The target is an acid phosphatase from Oomycota.

Target sequence: MNVLFVCTSNTCRSPVAELFAVEWLKRRLGLSRAQQEEKGIRIHSAAITDAFDREGSPASAHAVSVMHQYNIDLSLHRSRLLTEQMCAEADYIVCVSMGHRDKVRELYPNIRTMKATLCTFERDVPDPWHMDYETYTENVAMMEEVVRDFMEKTFTTE

Starting minibinder sequence: QEPSLKRLKDFMKKSGYSKKALKEFDKLLKKFEKKGFKEEKGYSDPSSPEYSFFRKLRKLLFG

Structure prediction before any mutation:
């Protein structure tokens, strides 16, 4: 199972989604991230563009600080630019908004012939980029909720 | 890190944005530059006009 979360810069929304999904699997399966990967479960995130934050950027400081309240360490994250190979390897490509989903489809039209389900969360997640700490707190709280819903729907049908 | 108008233009060209859309982006950029705002400034203040411009642009491009 390969799940890829996608946002604009991979500095807040998508790496937060990634780590909440890893945490959900830890709680449900009792497996560390490394043990998840050994069992063929891979959770990743990527940016649509490096225009606003270049590849290799850390997560935003506000996002790192807010995630610490969830006992999750986002400080080691480094942003990655989405590639066609990532799309080809994914089972789910989960975009933070319908606008991002539509853009990914335009950038990678061959996704139609790939195995991946290109989708969004239940609702679009607002862009917190360079806003205040309170905005990031609300954004991360929403992300926890929409990721939990996605994981429950995706992993509980067996 | 810091926004780059060069990388943004490159992204828009590769992403199939129309020549009309690229011209509208150039008009917005010239308007921004006439106000004396520059991309090279450090953007740590959420209220700065430079970050407000880039946040609006991100919303226009991706929602």
């Amino acid at each position: 199972m390969n799940v890829l979360f996608v946002c604009t810069s991979n500095t807040c929304r998508s790496p937060v989604a990634e780590l909440f999904a890893v945490e959900w699997l830890k709680r449900r399966l009792g497996l560390s991230r490394a043990q998840q990967e050994e069992k063929g479960i891979r959770i990743h995130s990527a940016a649509i563009t490096d225009a606003f934050d270049r590849e290799g950027s850390p997560a935003s400081a506000h996002a790192v600080s807010v995630m610490h309240q969830y006992n999750i360490d986002l400080s080691l994250h480094r942003s990655r630019l989405l590639t066609e190979q990532m799309c080809a390897e994914a089972d789910y490509i989960v975009c933070v908004s319908m606008g991002h989903r539509d853009k990914v489809r335009e950038l990678y039209p061959n996704i139609r012939t790939m195995k991946a389900t290109l989708c969004t969360f239940e609702r679009d997640v607002p862009d917190p980029w360079h806003m205040d700490y309170e905005t990031y707190t609300e954004n991360v709280a929403m992300m926890e909720e929409v990721v939990r819903d996605f994981m429950e729907k995706t992993f509980t049908t067996e | 890190q810091e926004p780059s108008l060069k990388r943004l233009k490159d992204f828009m060209k590769k992403s199939g944005y129309s020549k009309k859309a690229l011209k509208e982006f150039d008009k917005l950029l010239k308007k921004f530059e006439k106000k004396g705002f520059k991309e090279e400034k450090g953007y740590s203040d959420p209220s700065s006009p430079e970050y407000s411009f880039f946040r609006k642009l991100r919303k226009l491009l991706f929602g």

All structures and outcomes here are computed predictions rather than measurements, and real binding may differ.

The first step is R58Y, in helix 3 of the binder. The arginine lies against target T8, F52 and W129, hydrogen-bonds to S9 and forms a salt bridge with D127, close to the like-charged R13. Predicted binding is much weaker than for the starting design, which remains the current lead. The variant cannot be placed reliably on the target, but tyrosine probably fails to replace the arginine's combination of reach, charge and hydrogen bonding.

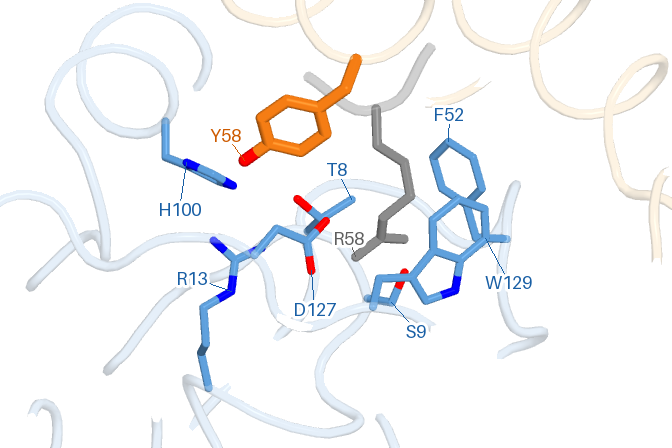
R58Y is shown with the old side chain in gray, the new one in orange and target residues, including S9, F52, D127 and W129, in blue. In every panel, a dashed line is a polar contact in that particular model; only those that persist from model to model count as bonds in the text.

R7N changes a helix 1 arginine that rests on target D50 and A51 and hydrogen-bonds to the D50 backbone. The substitution is predicted to weaken binding and is not kept. No dependable pose emerges, although asparagine may simply be too short to reach that backbone.

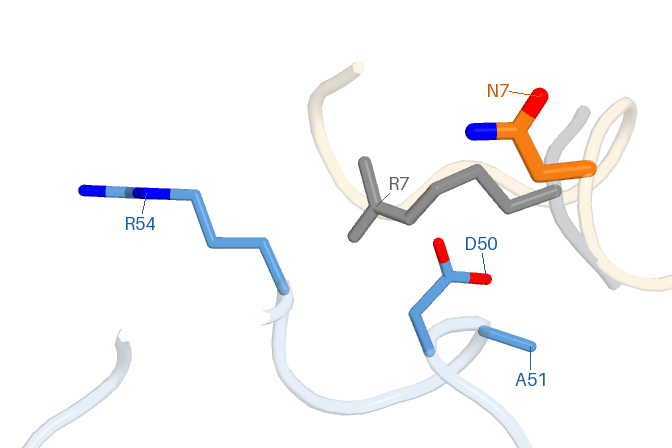
R7N is shown beside target D50, A51 and R54.

Next, L8R replaces the neighboring leucine, which contacts target A51 and F52. This variant is predicted to bind much worse than the current lead. Its position on the target is uncertain; a likely cause of the loss is that a charged group suits this nonpolar patch poorly.

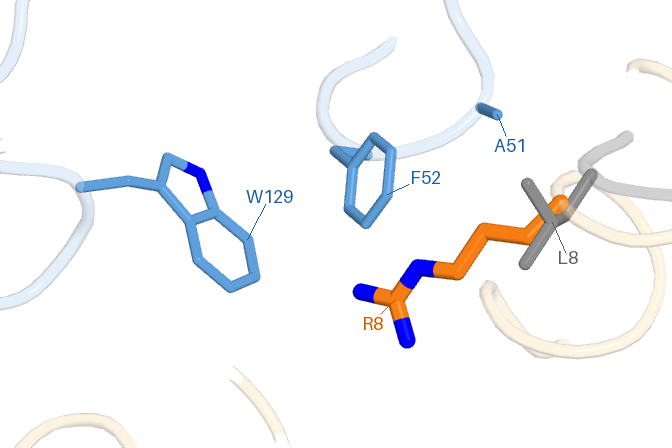
L8R is shown near target A51, F52 and W129.

L8I exchanges the same leucine, against target A51 and F52, for its isomer. Predicted binding is much stronger, and the variant becomes the current lead. I8 keeps the same partners. Elsewhere, binder S15 gains contacts with target K103 and L107, and binder Y43 meets target H130, while binder Y17 loses its hydrogen bond to K103 and binder R55 its packing against W129. Isoleucine stays nonpolar but branches nearer the backbone, which may seat helix 1 more favorably.

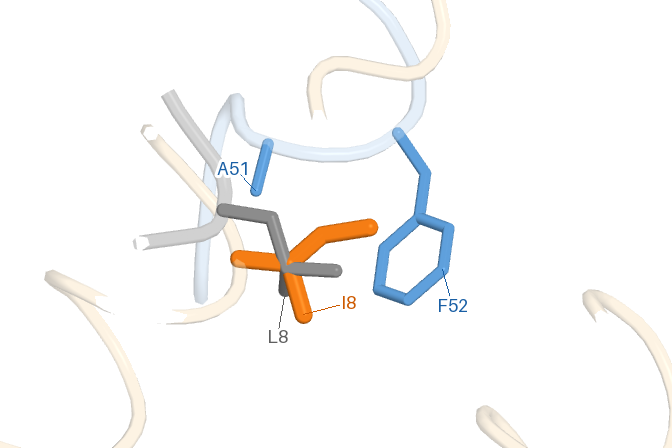
L8I is shown against target A51 and F52.

The following step combines R7W/S44T. Binder R7 hydrogen-bonds to the target D50 backbone and lies against A51 and the like-charged R54, while binder loop residue S44 only grazes target H130. The pair is predicted to weaken binding greatly and is dropped. W7 still meets A51 and R54 but lacks the hydrogen bond, and T44 has no consistent partner. The backbone bond between binder S4 and target A51 is among the other losses. The bulky indole may displace this end of the binder, though neither substitution is tested alone.

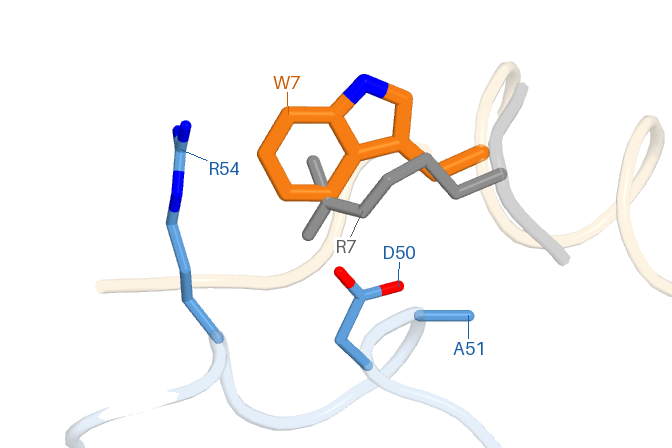
R7W is shown beside target D50, A51 and R54.

S15A alters a helix 1 serine that touches target L107 and makes a backbone hydrogen bond with K103. The variant is predicted to bind better and takes over as the current lead. A15 retains only the L107 contact. Alanine favors helices and suits a leucine neighbor, which may outweigh the lost bond.

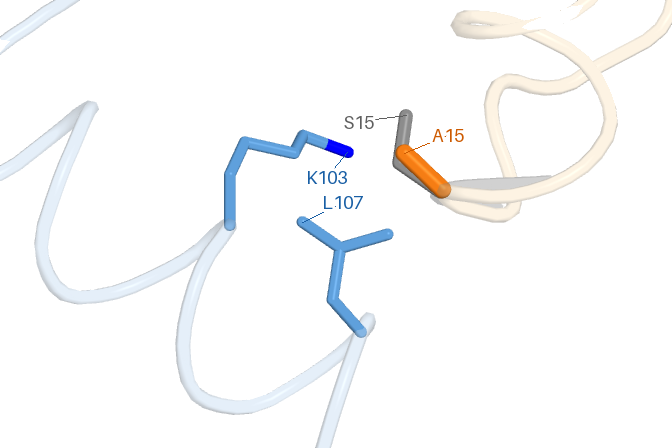
S15A is shown with target K103 and L107.

Y17Q/R58E changes both a binder loop tyrosine lying against target K103 and the arginine that engages target T8, S9, F52, D127 and W129. Predicted binding is far weaker, so neither is retained. Q17 scarcely reaches K103. E58 hydrogen-bonds to T8 and pairs with target R13, but it leaves F52 and W129 and puts negative charge against D127. That repulsion and the lost aromatic packing plausibly outweigh the new salt bridge, although Y17Q may also contribute.

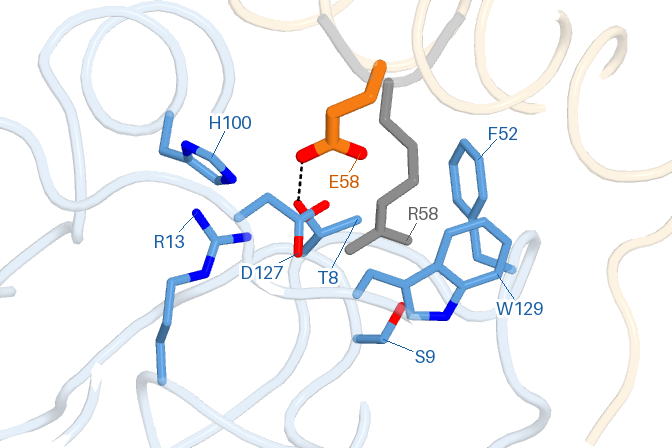
R58E is shown among target residues including T8, R13, F52, D127 and W129.

Q1N shortens the binder's N-terminal residue, which only brushes target F52, D53 and R54. Predicted binding is essentially unchanged, and the current lead stands. N1 makes similarly faint contacts, now including target S57, suggesting that neither amide contributes much.

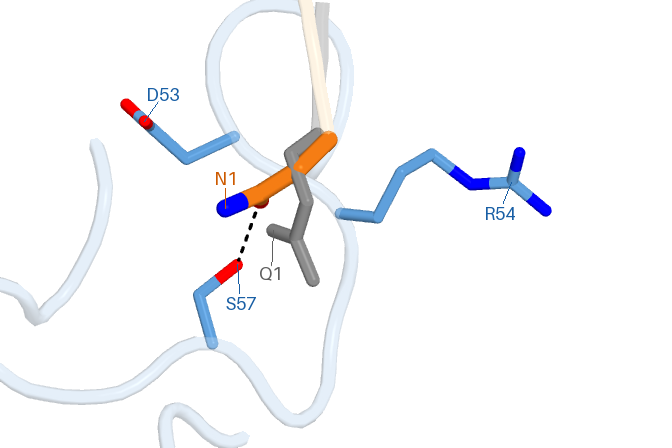
Q1N is shown near target D53, R54 and S57.

In helix 3, R55M replaces an arginine that hydrogen-bonds to the backbones of target D127 and W129, forms a salt bridge with D127 and touches M131. The variant is predicted to bind about equally well and is not adopted. M55 lies against W129, binder Y43 gains a hydrogen bond to target H130, and binder R7 loses its bond to the D50 backbone. The new interactions may offset the lost polar ones.

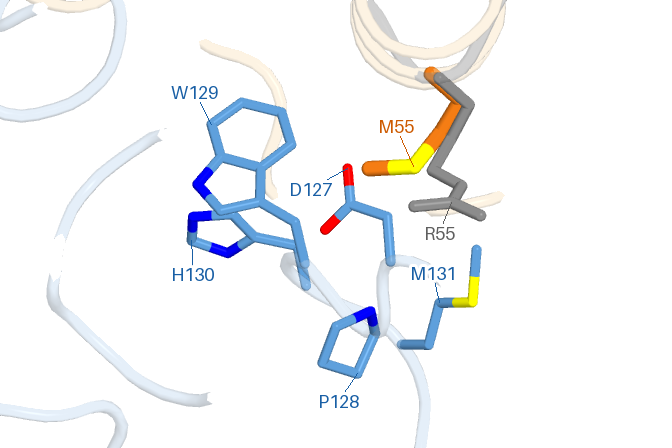
R55M is shown along the target loop from D127 to M131.

R55E puts an acid in place of the same arginine, beside target D127, W129 and M131. Here predicted binding is much weaker than for the current lead. E55 keeps only a faint contact with M131. Since neutral methionine is tolerated, losing the positive charge is an unlikely explanation by itself; glutamate is probably repelled by D127 and offers little packing in return.

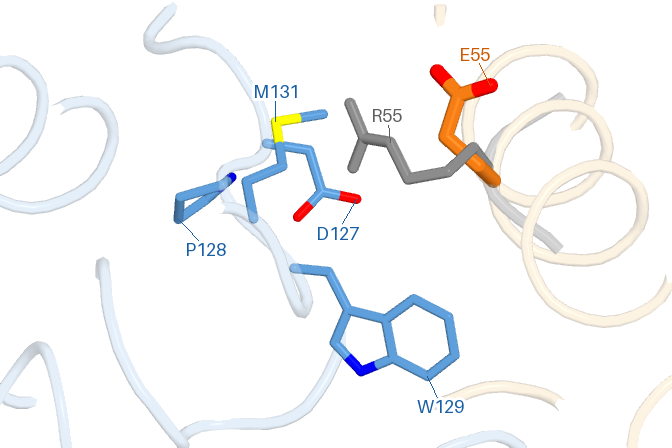
R55E is shown with target D127, P128, W129 and M131.

Q1P/F11M alters the loosely engaged N-terminus together with a helix 1 phenylalanine that covers target I48, T49 and L107. The combination is predicted to bind much worse and is discarded. No reliable pose is available to explain why. Flexible methionine may cover this largely nonpolar patch less well than a flat ring, but an effect of the proline cannot be excluded.

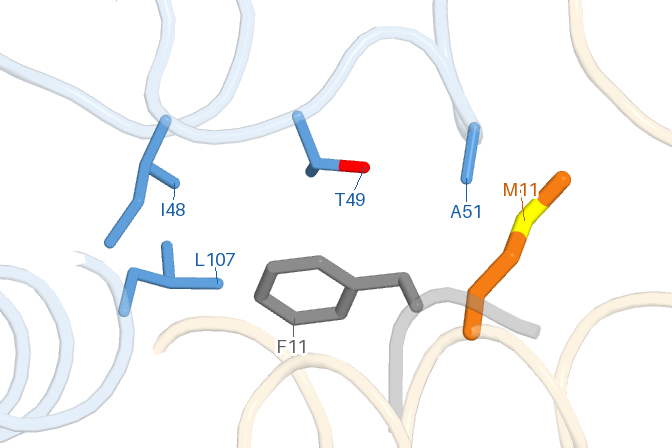
F11M, with the variant overlaid on the earlier design's pose, is shown near target I48, T49, A51 and L107.

R55F/R58Y makes aromatic residues of the helix 3 arginines that engage target D127 and W129. This step is predicted to weaken binding sharply, leaving the current lead in place. F55 rests on target W129 and H130, while Y58 hydrogen-bonds to T8 and D127 and touches F52 and W129. The salt bridges are gone, binder P3 loses W129, and binder F54 loses both F52 and W129. R58Y is very damaging alone, so the result says little about F55.

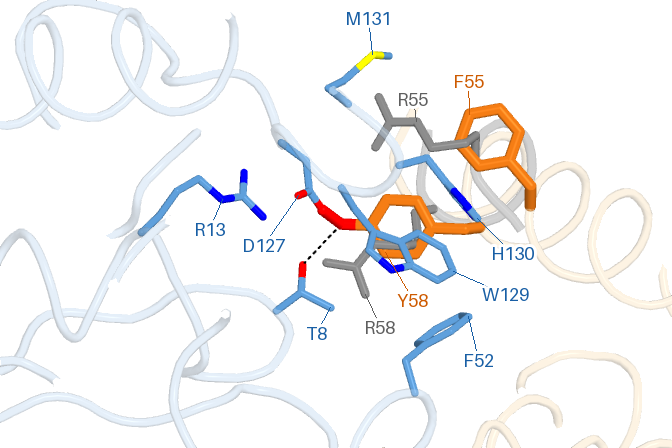
R55F/R58Y is shown among target residues including T8, F52, D127, W129 and H130.

Y43H/F54Y changes a binder loop tyrosine against target W129 and H130, and a helix 3 phenylalanine against target F52 and W129. Predicted binding is stronger, and both substitutions enter the current lead. Each new ring keeps its predecessor's partners, and H43 adds a hydrogen bond to H130, although binder F11 and A15 lose touch with target L107. Adjusting the polar groups while preserving ring packing may suit this site, but the gain cannot be assigned to either substitution.

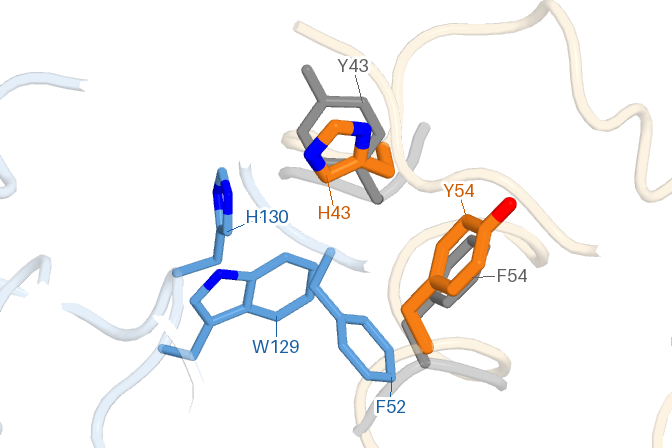
Y43H/F54Y is shown with target F52, W129 and H130.

S44D introduces a charge at a binder loop position that just reaches target H130. With no appreciable change in predicted binding, serine stays. D44 is equally peripheral, which probably explains the tolerance. Binder R55 loses its salt bridge to target D127, again suggesting that this pairing is dispensable.

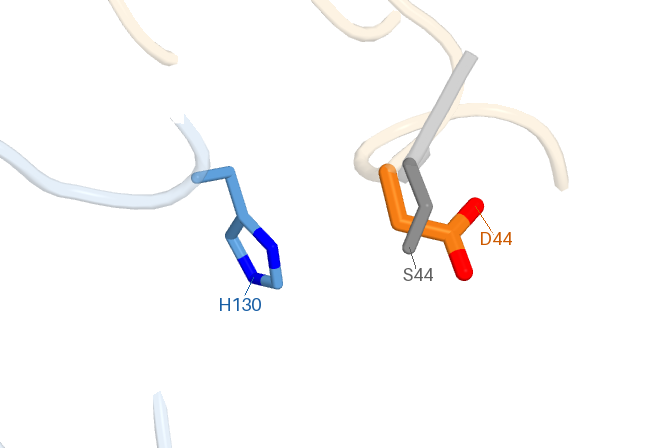
S44D is shown near target H130.

Y51D removes a helix 3 ring that lies against target H130 and hydrogen-bonds to its backbone. The variant is predicted to bind worse and is set aside. D51 still touches and hydrogen-bonds to H130, but binder H43 loses its own H130 bond and its W129 contact, and binder R7 loses a salt bridge with target D50. Renewed packing at target L107 and a salt bridge from binder R58 to target D53 do not make up the difference. The tyrosine may help organize the contacts around H130.

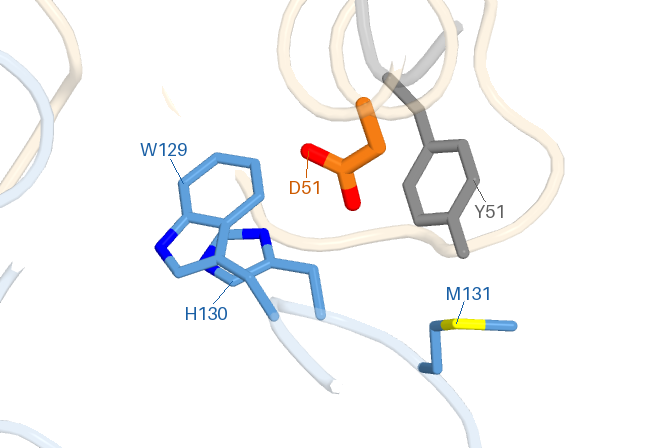
Y51D is shown beside target W129, H130 and M131.

Q1R returns to the N-terminal glutamine, which now rests against target R54. Predicted binding stays level, and the current lead is retained. R1 only skims R54, while binder E2 forms a salt bridge with it and contacts target D53, and binder S44 hydrogen-bonds to target H130. The terminus seems able to trade contacts at little cost.

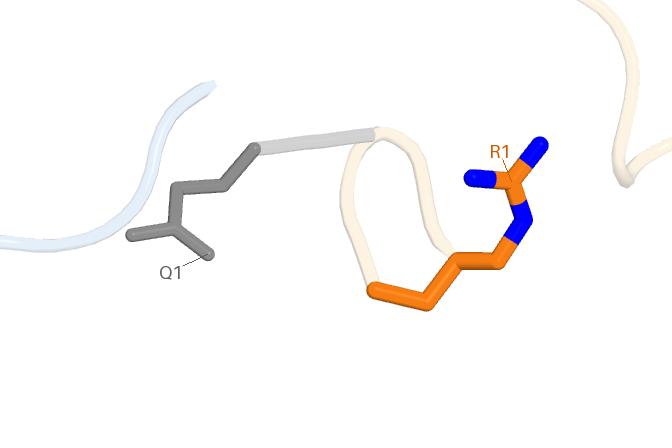
Q1R is shown with the old binder overlaid on the new pose and no target residue close enough to draw.

E40G removes a binder loop side chain that has no persistent contact with the target. The substitution is predicted to leave binding much as it is and is not carried forward. G40 also lacks a steady partner, consistent with a position outside the interface.

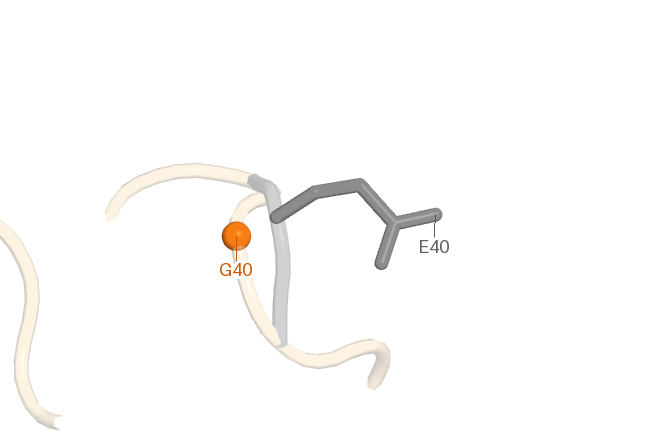
E40G is shown with no target residue close enough to draw.

H43Y/L57M restores tyrosine where binder H43 touches target W129 and hydrogen-bonds to H130, and replaces a helix 3 leucine against target F52. Predicted binding is comparable, so the current lead holds. Y43 makes the same contacts as histidine, including the hydrogen bond, and M57 stays on F52. Both positions appear to accept similar side chains. This hints that F54Y matters in the earlier gain, but the accompanying L57M prevents a clean comparison.

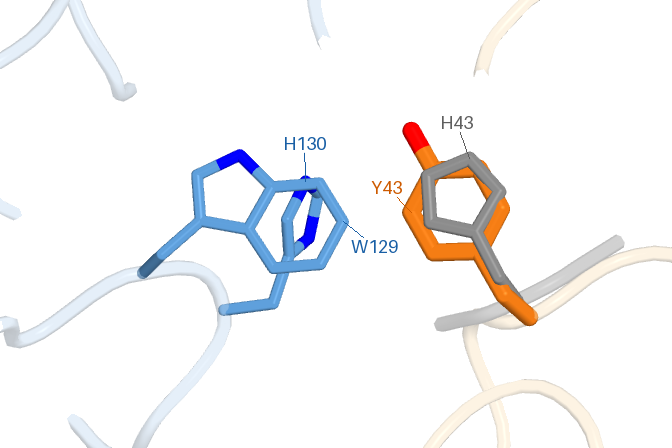
H43Y is shown with target W129 and H130.

P3L replaces a proline in the binder's N-terminal loop that sits against target F52 and W129. The variant is predicted to bind far worse and is not kept. L3 touches the same residues, but the backbone bond from binder S4 to target A51 disappears, as does the hydrogen bond from binder H43 to target H130. Proline's rigidity probably holds the adjacent backbone in position for pairing.

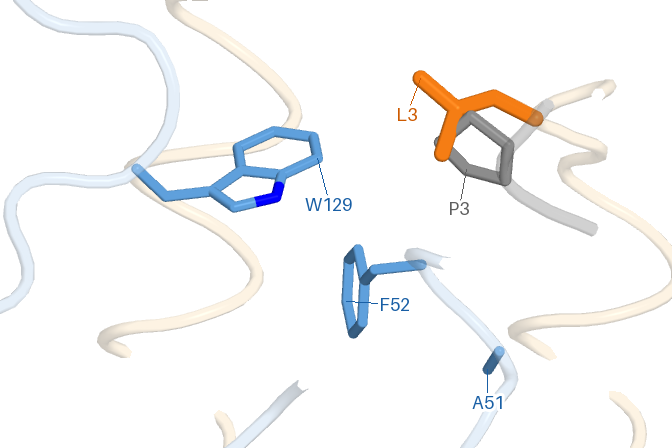
P3L is shown near target A51, F52 and W129.

The best design of the series carries L8I/S15A/Y43H/F54Y. Its predicted binding is much stronger than that of the starting design, and its interface is modelled with confidence.

Final sequence: QEPSLKRIKDFMKKAGYSKKALKEFDKLLKKFEKKGFKEEKGHSDPSSPEYSFYRKLRKLLFG

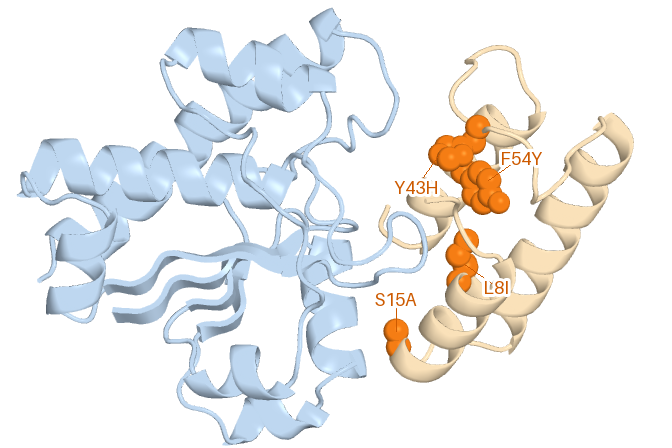
The final complex is shown with the target in pale blue, the binder in pale orange and the side chains that differ from the start as orange spheres.

The predictions favor a binder that surrounds target F52 and W129 with nonpolar and aromatic groups and anchors them with polar contacts. In helix 3, this means arginine at position 58, which lies against both rings while reaching target S9 and D127, with tyrosines at 51 and 54. Binder position 55 accepts arginine or methionine, and loop position 43 appears to accept histidine or tyrosine against target H130. Binder L61 and F62 add packing but are not varied.

Toward the binder's N-terminus, the favored residues are proline at 3, beside the backbone pairing with target A51; arginine at 7, reaching target D50; isoleucine at 8, against target A51 and F52; and alanine at 15. Phenylalanine at 11 is probably worth keeping, whereas the single substitutions at 1, 40 and 44 make little difference. The predictions argue against acidic residues at 51, 55 and probably 58, a charged side chain at 8, and giving up P3, R7 or R58.